Substitutions in a minibinder against YncA

The target was the bacterial N-acyltransferase YncA.

Target sequence: MKIRPAEVSDLDEITVIYNEAILTTTATFDLEPQTREERLEWFESHDERFPILVTEVEGHVAGWASLSRWRLRRAYDRTAETSFYVKEEYRGQGIGRQLKQAIIEEARRLGFHTLIAGVAQGSEASLHLNESFGFEVVGTFKEVGNKFGKMLDVTYLQKMLD

Starting binder sequence: GKLTPAQEDALQAILAELKELERRLYKVVRRVNRPFTDAIAEVLDDAGDDEDSPEVKQQVAELKRDRAAAKAPYDPPGAEIYQAIKEVRRLLR

Modelled complex:
Amino acid sequence: MKIRPAEVSDLDEITVIYNEAILTTTATFDLEPQTREERLEWFESHDERFPILVTEVEGHVAGWASLSRWRLRRAYDRTAETSFYVKEEYRGQGIGRQLKQAIIEEARRLGFHTLIAGVAQGSEASLHLNESFGFEVVGTFKEVGNKFGKMLDVTYLQKMLD
Amino acid sequence: GKLTPAQEDALQAILAELKELERRLYKVVRRVNRPFTDAIAEVLDDAGDDEDSPEVKQQVAELKRDRAAAKAPYDPPGAEIYQAIKEVRRLLR
Repeated sequence: MKIRPAEVSDLDEITVIYNEAILTTTATFDLEPQTREERLEWFESHDERFPILVTEVEGHVAGWASLSRWRLRRAYDRTAETSFYVKEEYRGQGIGRQLKQAIIEEARRLGFHTLIAGVAQGSEASLHLNESFGFEVVGTFKEVGNKFGKMLDVTYLQKMLD
Repeated sequence: GKLTPAQEDALQAILAELKELERRLYKVVRRVNRPFTDAIAEVLDDAGDDEDSPEVKQQVAELKRDRAAAKAPYDPPGAEIYQAIKEVRRLLR
């Protein structure tokens, strides 16, 4: 099990993992499976400042995490939003915890001041994982997302990195 | 078909070279995009409270179109490298 920066050759496996989340969870409010071309645009929006990390298990991508711009204006450049996803067959093996630890360490090295995580209703494991890394609930937007025929809350958490 | 060990080694070497070429291509794409991404951020910084004005929105939209145009020449070679990678992976299965 190895955590490393994502390469464009990982994109098919990243897309499979993300589409699994689209179709079967509330971890994302994207509603339609994405093509490689759509994920390529997402990949291109990341760089050394806003990286994507992957967990590799026996030559396969088992999960990924990213730092994304929270807002486009440069005043927000020291704030990042974190996301992570673990392929269903690899869940329960501590991969999500390792990815979260790695992305937080990377954010600290890169000089970020604070990290934000949005957790949709129904993602209790993600909520608990974020809390275990010192993220604190800032608030909950009630019924802001519509998925699977239901209006869903989103809880935002924040971690200060100094 | 069935691959000899030498054929498999050759295909693995080709795959590694294709992946390196792909990595280099998308490093160039990021470099091409960066001045436009920076310009968009600067427009929004300068606009402050006026960022929702029609003039600012049009300016941002034009920069996004210019970014896409600057990137566009790299789309065909990116697709060709990706298809070559897929074919080599298929032969290795």

All structures and outcomes here were computed, and none was tested by experiment.

1. The first mutant was Glu22Pro/Ala41Ile, both in the binder's first helix. Glu22 had rested against target Val8 and formed a salt bridge with target Arg36, while Ala41 only grazed target Leu72 and Arg74. The mutant was expected to be a much weaker binder than the starting design. No reliable binding arrangement emerged. Proline lacks the backbone NH that a helix needs and may have distorted it, although the isoleucine could also have contributed.

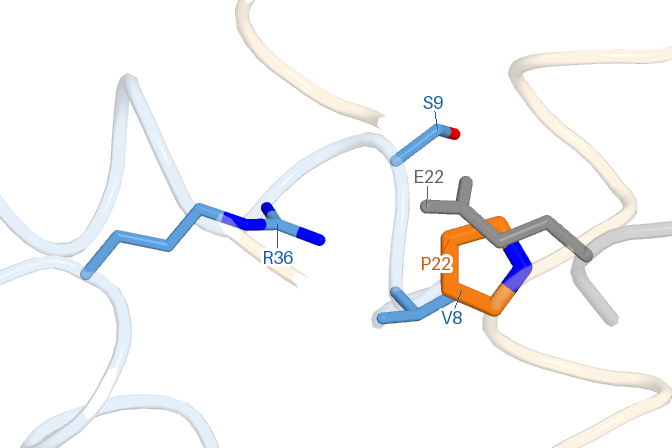
Glu22Pro, overlaid on the starting pose near target Val8, Ser9 and Arg36, with the old side chain gray, the new one orange and target residues blue. In every panel, a dashed line is a polar contact in that particular model; the text goes by what most predictions agree on, which may be fewer bonds.

2. In Arg34Tyr/Asp45Trp/Tyr82Arg, Arg34 had only brushed target Glu48. Asp45 had paired with the charge of target Arg74 and hydrogen-bonded to its backbone. Tyr82, in the second helix, had hydrogen-bonded to target Asp12 and lain against it and Arg36. The combination was computed to be highly unfavorable, with no credible complex. Tryptophan cannot replace the salt bridge, and an arginine at 82 might have been repelled by target Arg36.

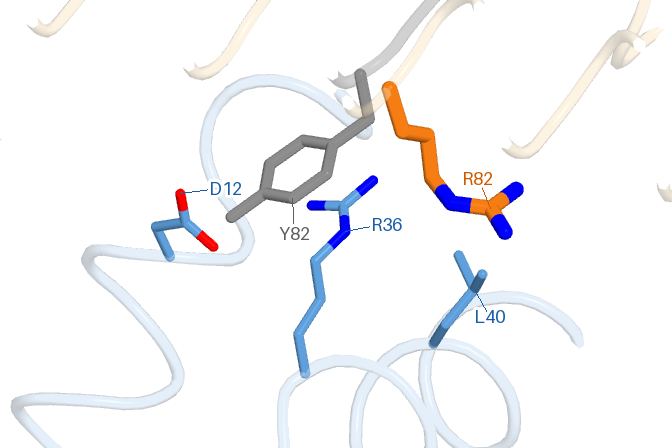
Tyr82Arg, overlaid on the starting pose beside target Asp12, Arg36 and Leu40.

3. Lys19Tyr/Arg30Phe changed two first-helix residues. Lys19 had touched target Ser9, and Arg30 had hydrogen-bonded to the backbone of target Phe43 and His46 while contacting Phe43 and Asp47. The pair was expected to reduce affinity sharply, and the binder's placement became uncertain. Arginine can donate hydrogen bonds to carbonyls exposed at the end of a target helix. Phenylalanine cannot, which may explain the loss.

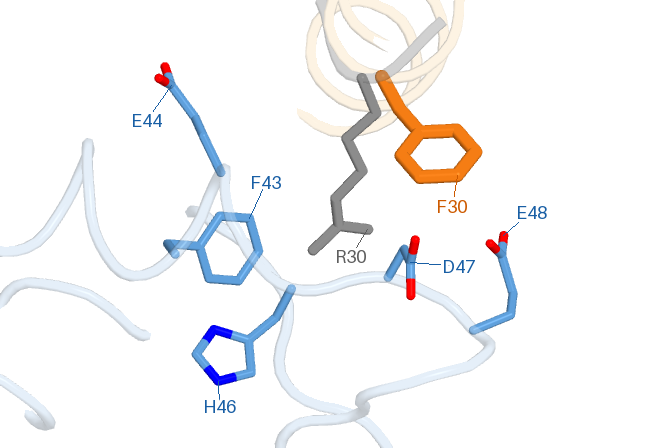
Arg30Phe, overlaid on the starting pose near target Phe43, His46 and Asp47.

4. Asp45Trp/Tyr82Thr again replaced the binder's partners for target Arg74 and Asp12. A far weaker binder was expected, and no dependable pose was found. Threonine keeps a hydroxyl but probably lacked tyrosine's reach. With the charge at 45 also gone, neither substitution could be blamed individually.

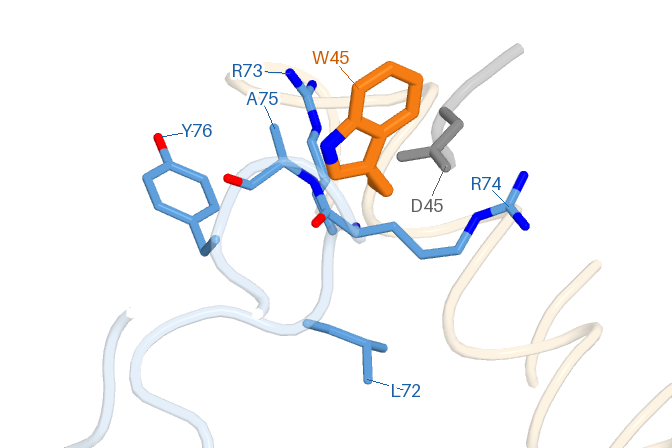
Asp45Trp, overlaid on the starting pose beside target Leu72, Arg73 and Arg74.

5. Tyr26Val/Arg30Thr altered neighboring turns of the first helix. Tyr26 had covered target Val8, Leu40 and Glu44, and Arg30 had supplied the backbone hydrogen bonds. This was computed to be strongly unfavorable, leaving the docking unresolved. Both replacements are short and beta-branched, so they probably fell short of the target and suited the helix less well.

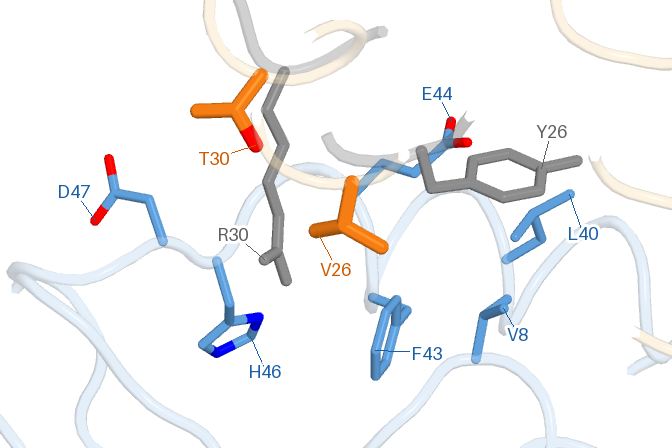
Tyr26Val and Arg30Thr with target Val8, Leu40, Phe43, Glu44 and His46.

6. Next came Gly48Glu/Tyr82Lys. Gly48, in the loop between the binder's helices, had made a backbone hydrogen bond to target Arg73, and Tyr82 had contacted target Asp12 and Arg36. Affinity was expected to fall steeply, and no trustworthy complex was obtained. Lysine could in principle pair with Asp12, but it offers no ring to lay against Arg36. Replacing glycine may also have strained the loop.

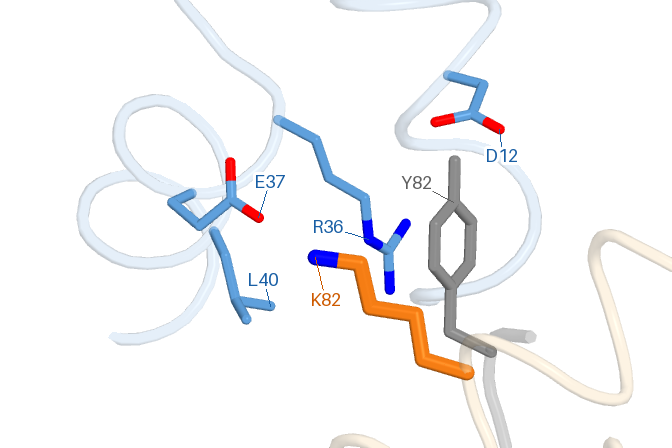
Tyr82Lys, overlaid on the starting pose near target Asp12, Arg36 and Leu40.

7. In Glu42Arg/Glu51Asp, Glu42 had made only marginal contact with target Arg74, and the loop residue Glu51 had formed a salt bridge with target Arg73. Affinity was expected to be essentially unchanged, so the starting sequence remained the working design. Asp51 kept the bridge and lay against Arg73, while Arg42 stayed peripheral. Either acid apparently served at 51.

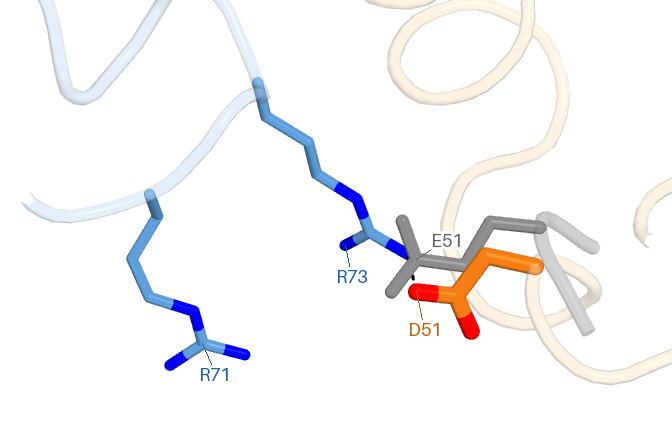
Glu51Asp beside target Arg71 and Arg73.

8. Val29Pro/Glu42Arg/Tyr82Leu replaced a first-helix valine that had touched target Glu44, the peripheral glutamate, and the tyrosine at target Asp12. The mutant was expected to be a much weaker binder and could not be placed with confidence. Because Glu42Arg had just been tolerated, the likelier causes were a proline within the helix or leucine's inability to hydrogen-bond to Asp12.

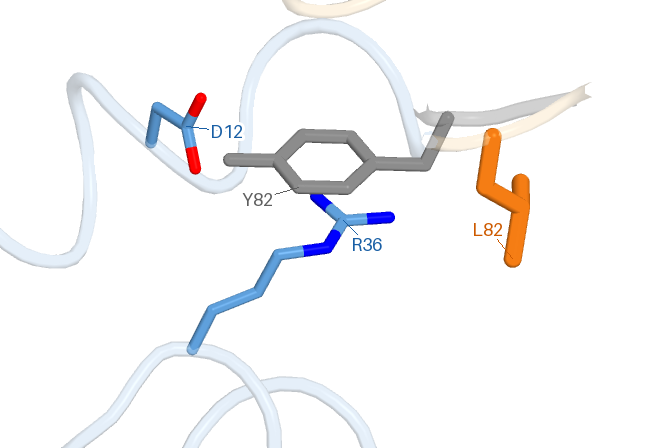
Tyr82Leu, overlaid on the starting pose beside target Asp12 and Arg36.

9. Asn33His/Pro35Asp lay midway along the first helix, where Asn33 had scarcely reached target Glu44 and Pro35 had made no lasting target contact. The pair was expected to enhance affinity greatly and became the working design. His33 settled against target Glu44 and Ser45, while Asp35 stayed out of the interface. Binder Thr37 gained contact with target Arg69, and binder Lys71 stopped packing against Glu44. The larger imidazole may have filled a gap, and removing proline may have regularized the helix, but the two effects were not separated.

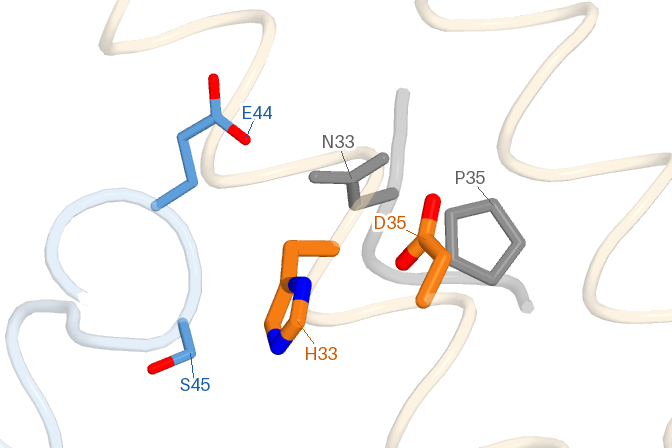
Asn33His and Pro35Asp with target Glu44 and Ser45.

10. Glu22Phe/Tyr26His changed both binder residues that had rested on target Val8, one of which also formed the bridge to target Arg36. It was computed to be far less favorable than the working design, with no convincing pose. The smaller, more polar histidine probably covered target Val8 and Leu40 poorly, and phenylalanine may have fitted badly beside Arg36.

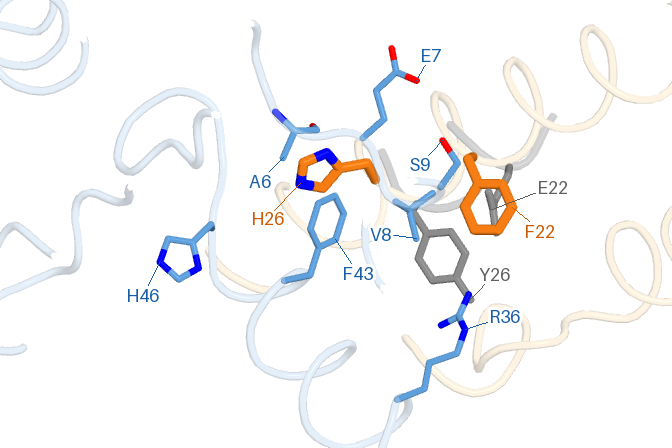
Glu22Phe and Tyr26His, overlaid on the working design's pose near target Val8, Arg36 and Phe43.

11. In Gln12Asn/Glu22Gln/Lys86Asn, only Glu22 had held steady contacts, with target Val8 and Arg36. This mutant was expected to be a stronger binder, and all three substitutions entered the working design. Gln22 kept the Val8 contact but lost the salt bridge, and neither asparagine engaged the target. Further along, binder Asp38 gained a salt bridge with target Arg69, and binder Ile40 and Ala41 met target Leu72. A small shift in seating may have been responsible. The Arg36 bridge was evidently dispensable.

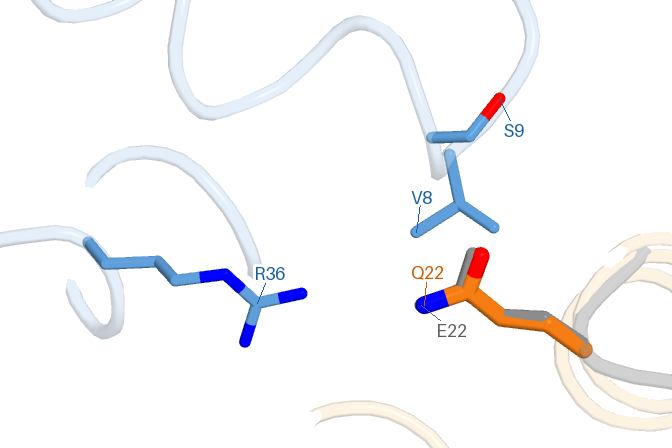
Glu22Gln near target Val8, Ser9 and Arg36.

12. Thr37Ile/Glu42Val replaced two polar first-helix residues. Thr37 had rested on target Arg69, and Glu42 by now formed a salt bridge with target Arg74. The substitutions were expected to reduce affinity greatly. Ile37 touched Arg69 and Leu72, but Val42 hardly reached Arg74. Binder Arg34, Asp38 and Ile40 lost their respective contacts with target Arg49, Arg69 and Leu72. The added hydrophobic contact apparently did not make up for two lost salt bridges.

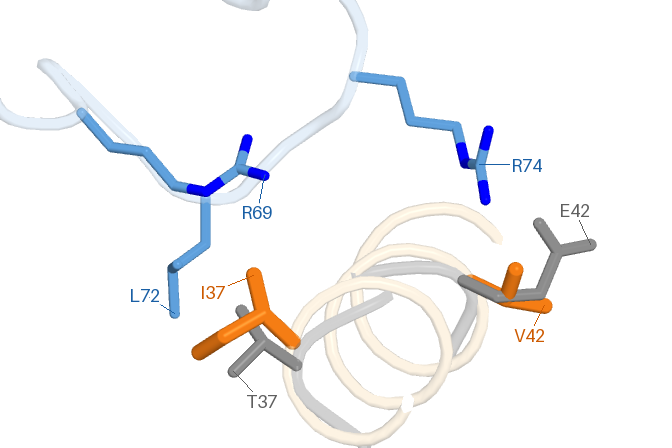
Thr37Ile and Glu42Val with target Arg69, Leu72 and Arg74.

13. Ala39Gln/Leu91Gln changed one residue in each helix, neither in steady contact with the target. The result was computed to be highly unfavorable. The glutamines also stayed clear of the target. Binder Arg30 gained contact with target Asp47 and binder Arg67 paired with target Glu41, while binder Lys19 left target Ser9. These changes did not explain so large a loss, though the binder's own packing may have suffered.

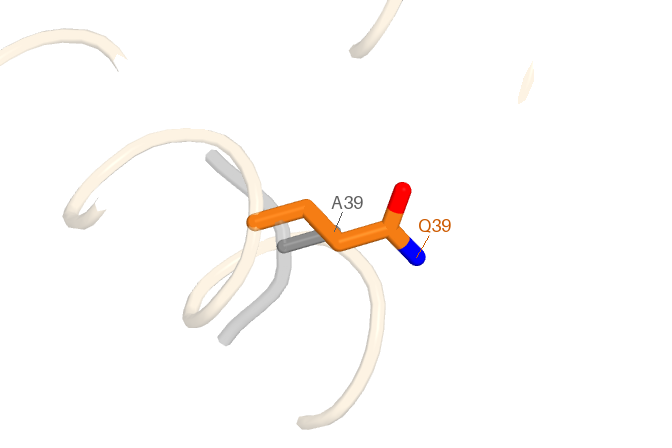
Ala39Gln, with no target residue close enough to be drawn.

14. In Gln22Phe/Arg30Leu/Lys71Asn, Gln22 had touched target Val8, and Arg30 had bonded to the backbone of target Phe43 and His46. Lys71, in the second helix, had formed salt bridges with target Glu41 and Glu44. A far weaker binder was expected, and no pose was well supported. Leucine cannot make arginine's hydrogen bonds and asparagine has no charge, so two polar anchors were probably lost together.

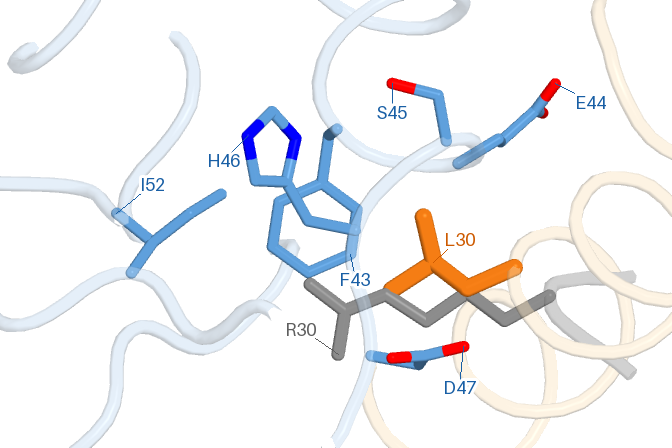
Arg30Leu, overlaid on the working design's pose near target Phe43, Glu44 and His46.

15. Leu21Arg/Ala79Asn replaced a nonpolar residue in each helix, neither of which had consistently touched the target. Affinity was expected to drop sharply, and the complex was no longer well defined. No direct contact accounted for this, but the larger polar side chains might have disturbed packing between the helices.

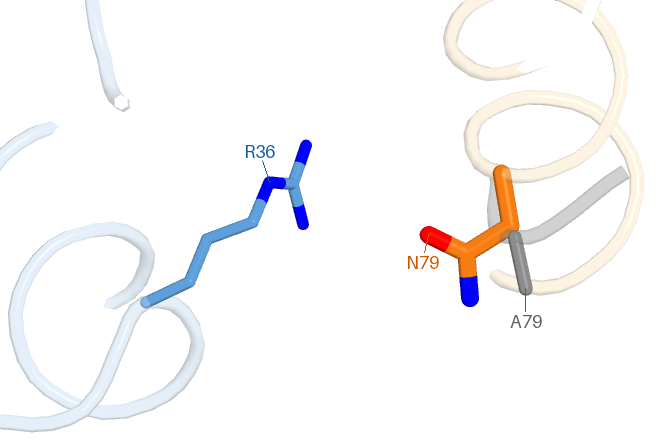
Ala79Asn near target Arg36.

16. In Lys19Thr/Thr37Tyr/Gly48Ala, the original residues had contacted target Ser9, Arg69 and Arg73, respectively. The combination was computed to be strongly unfavorable. Thr19 lost Ser9, Ala48 kept the backbone hydrogen bond, and Tyr37 spread across target Ser45, Arg69 and Leu72. Binder Tyr26 and His33 gained interactions with target Glu44, and binder Ala41 moved from target Leu72 to Arg74. However, binder Asp38 lost its bridge to Arg69, and binder Asp45 lost its bond to the Arg74 backbone. The bulky ring may have nudged the helix away from these partners.

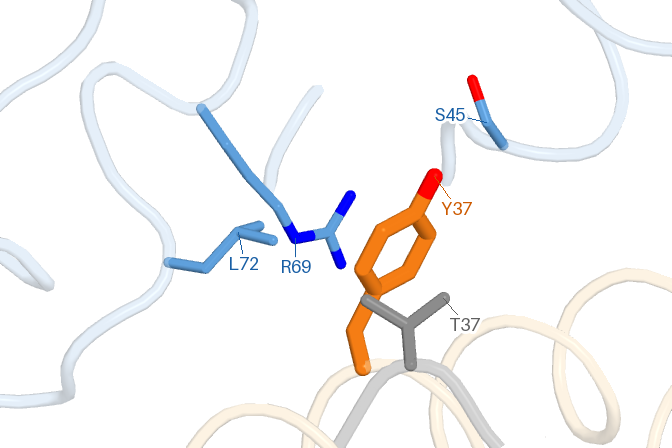
Thr37Tyr with target Ser45, Arg69 and Leu72.

The best design overall was mutant 11, carrying Gln12Asn/Glu22Gln/Asn33His/Pro35Asp/Lys86Asn. It was expected to be a much stronger binder than the start, and its interface was modelled with confidence.

Final binder sequence: GKLTPAQEDALNAILAELKELQRRLYKVVRRVHRDFTDAIAEVLDDAGDDEDSPEVKQQVAELKRDRAAAKAPYDPPGAEIYQAINEVRRLLR

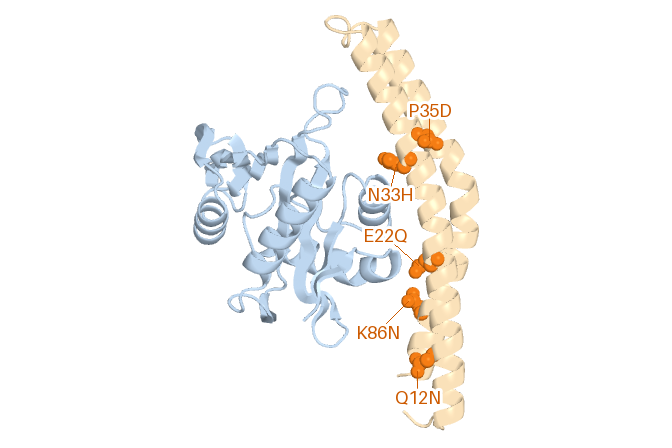
The final complex, with the target pale blue, the binder pale orange and side chains that differ from the start shown as orange spheres.

The predictions favored a binder that matched the charges of this polar target. Acids at binder positions 38, 42, 45 and 51 met target Arg69, Arg74 and Arg73, while binder Arg34 and Lys71 met target Asp47, Glu41 and Glu44. Binder Arg30 supplied hydrogen bonds to the target backbone at Phe43 and His46, and binder Tyr82 offered a hydroxyl to target Asp12 and a ring to Arg36. Nonpolar contact came chiefly from binder Tyr26 on target Val8 and Leu40, and binder Ile40, Ala41 and Leu44 around target Leu72.

The predictions also favored histidine at binder position 33 together with aspartate at 35, and accepted glutamine at 22. They disfavored mutants that put proline into the first helix, enlarged Thr37, replaced Tyr26, Arg30, Asp45 or Tyr82, or made nonpolar residues polar even outside the interface. Because every mutant combined substitutions, these preferences for individual positions remained inferences.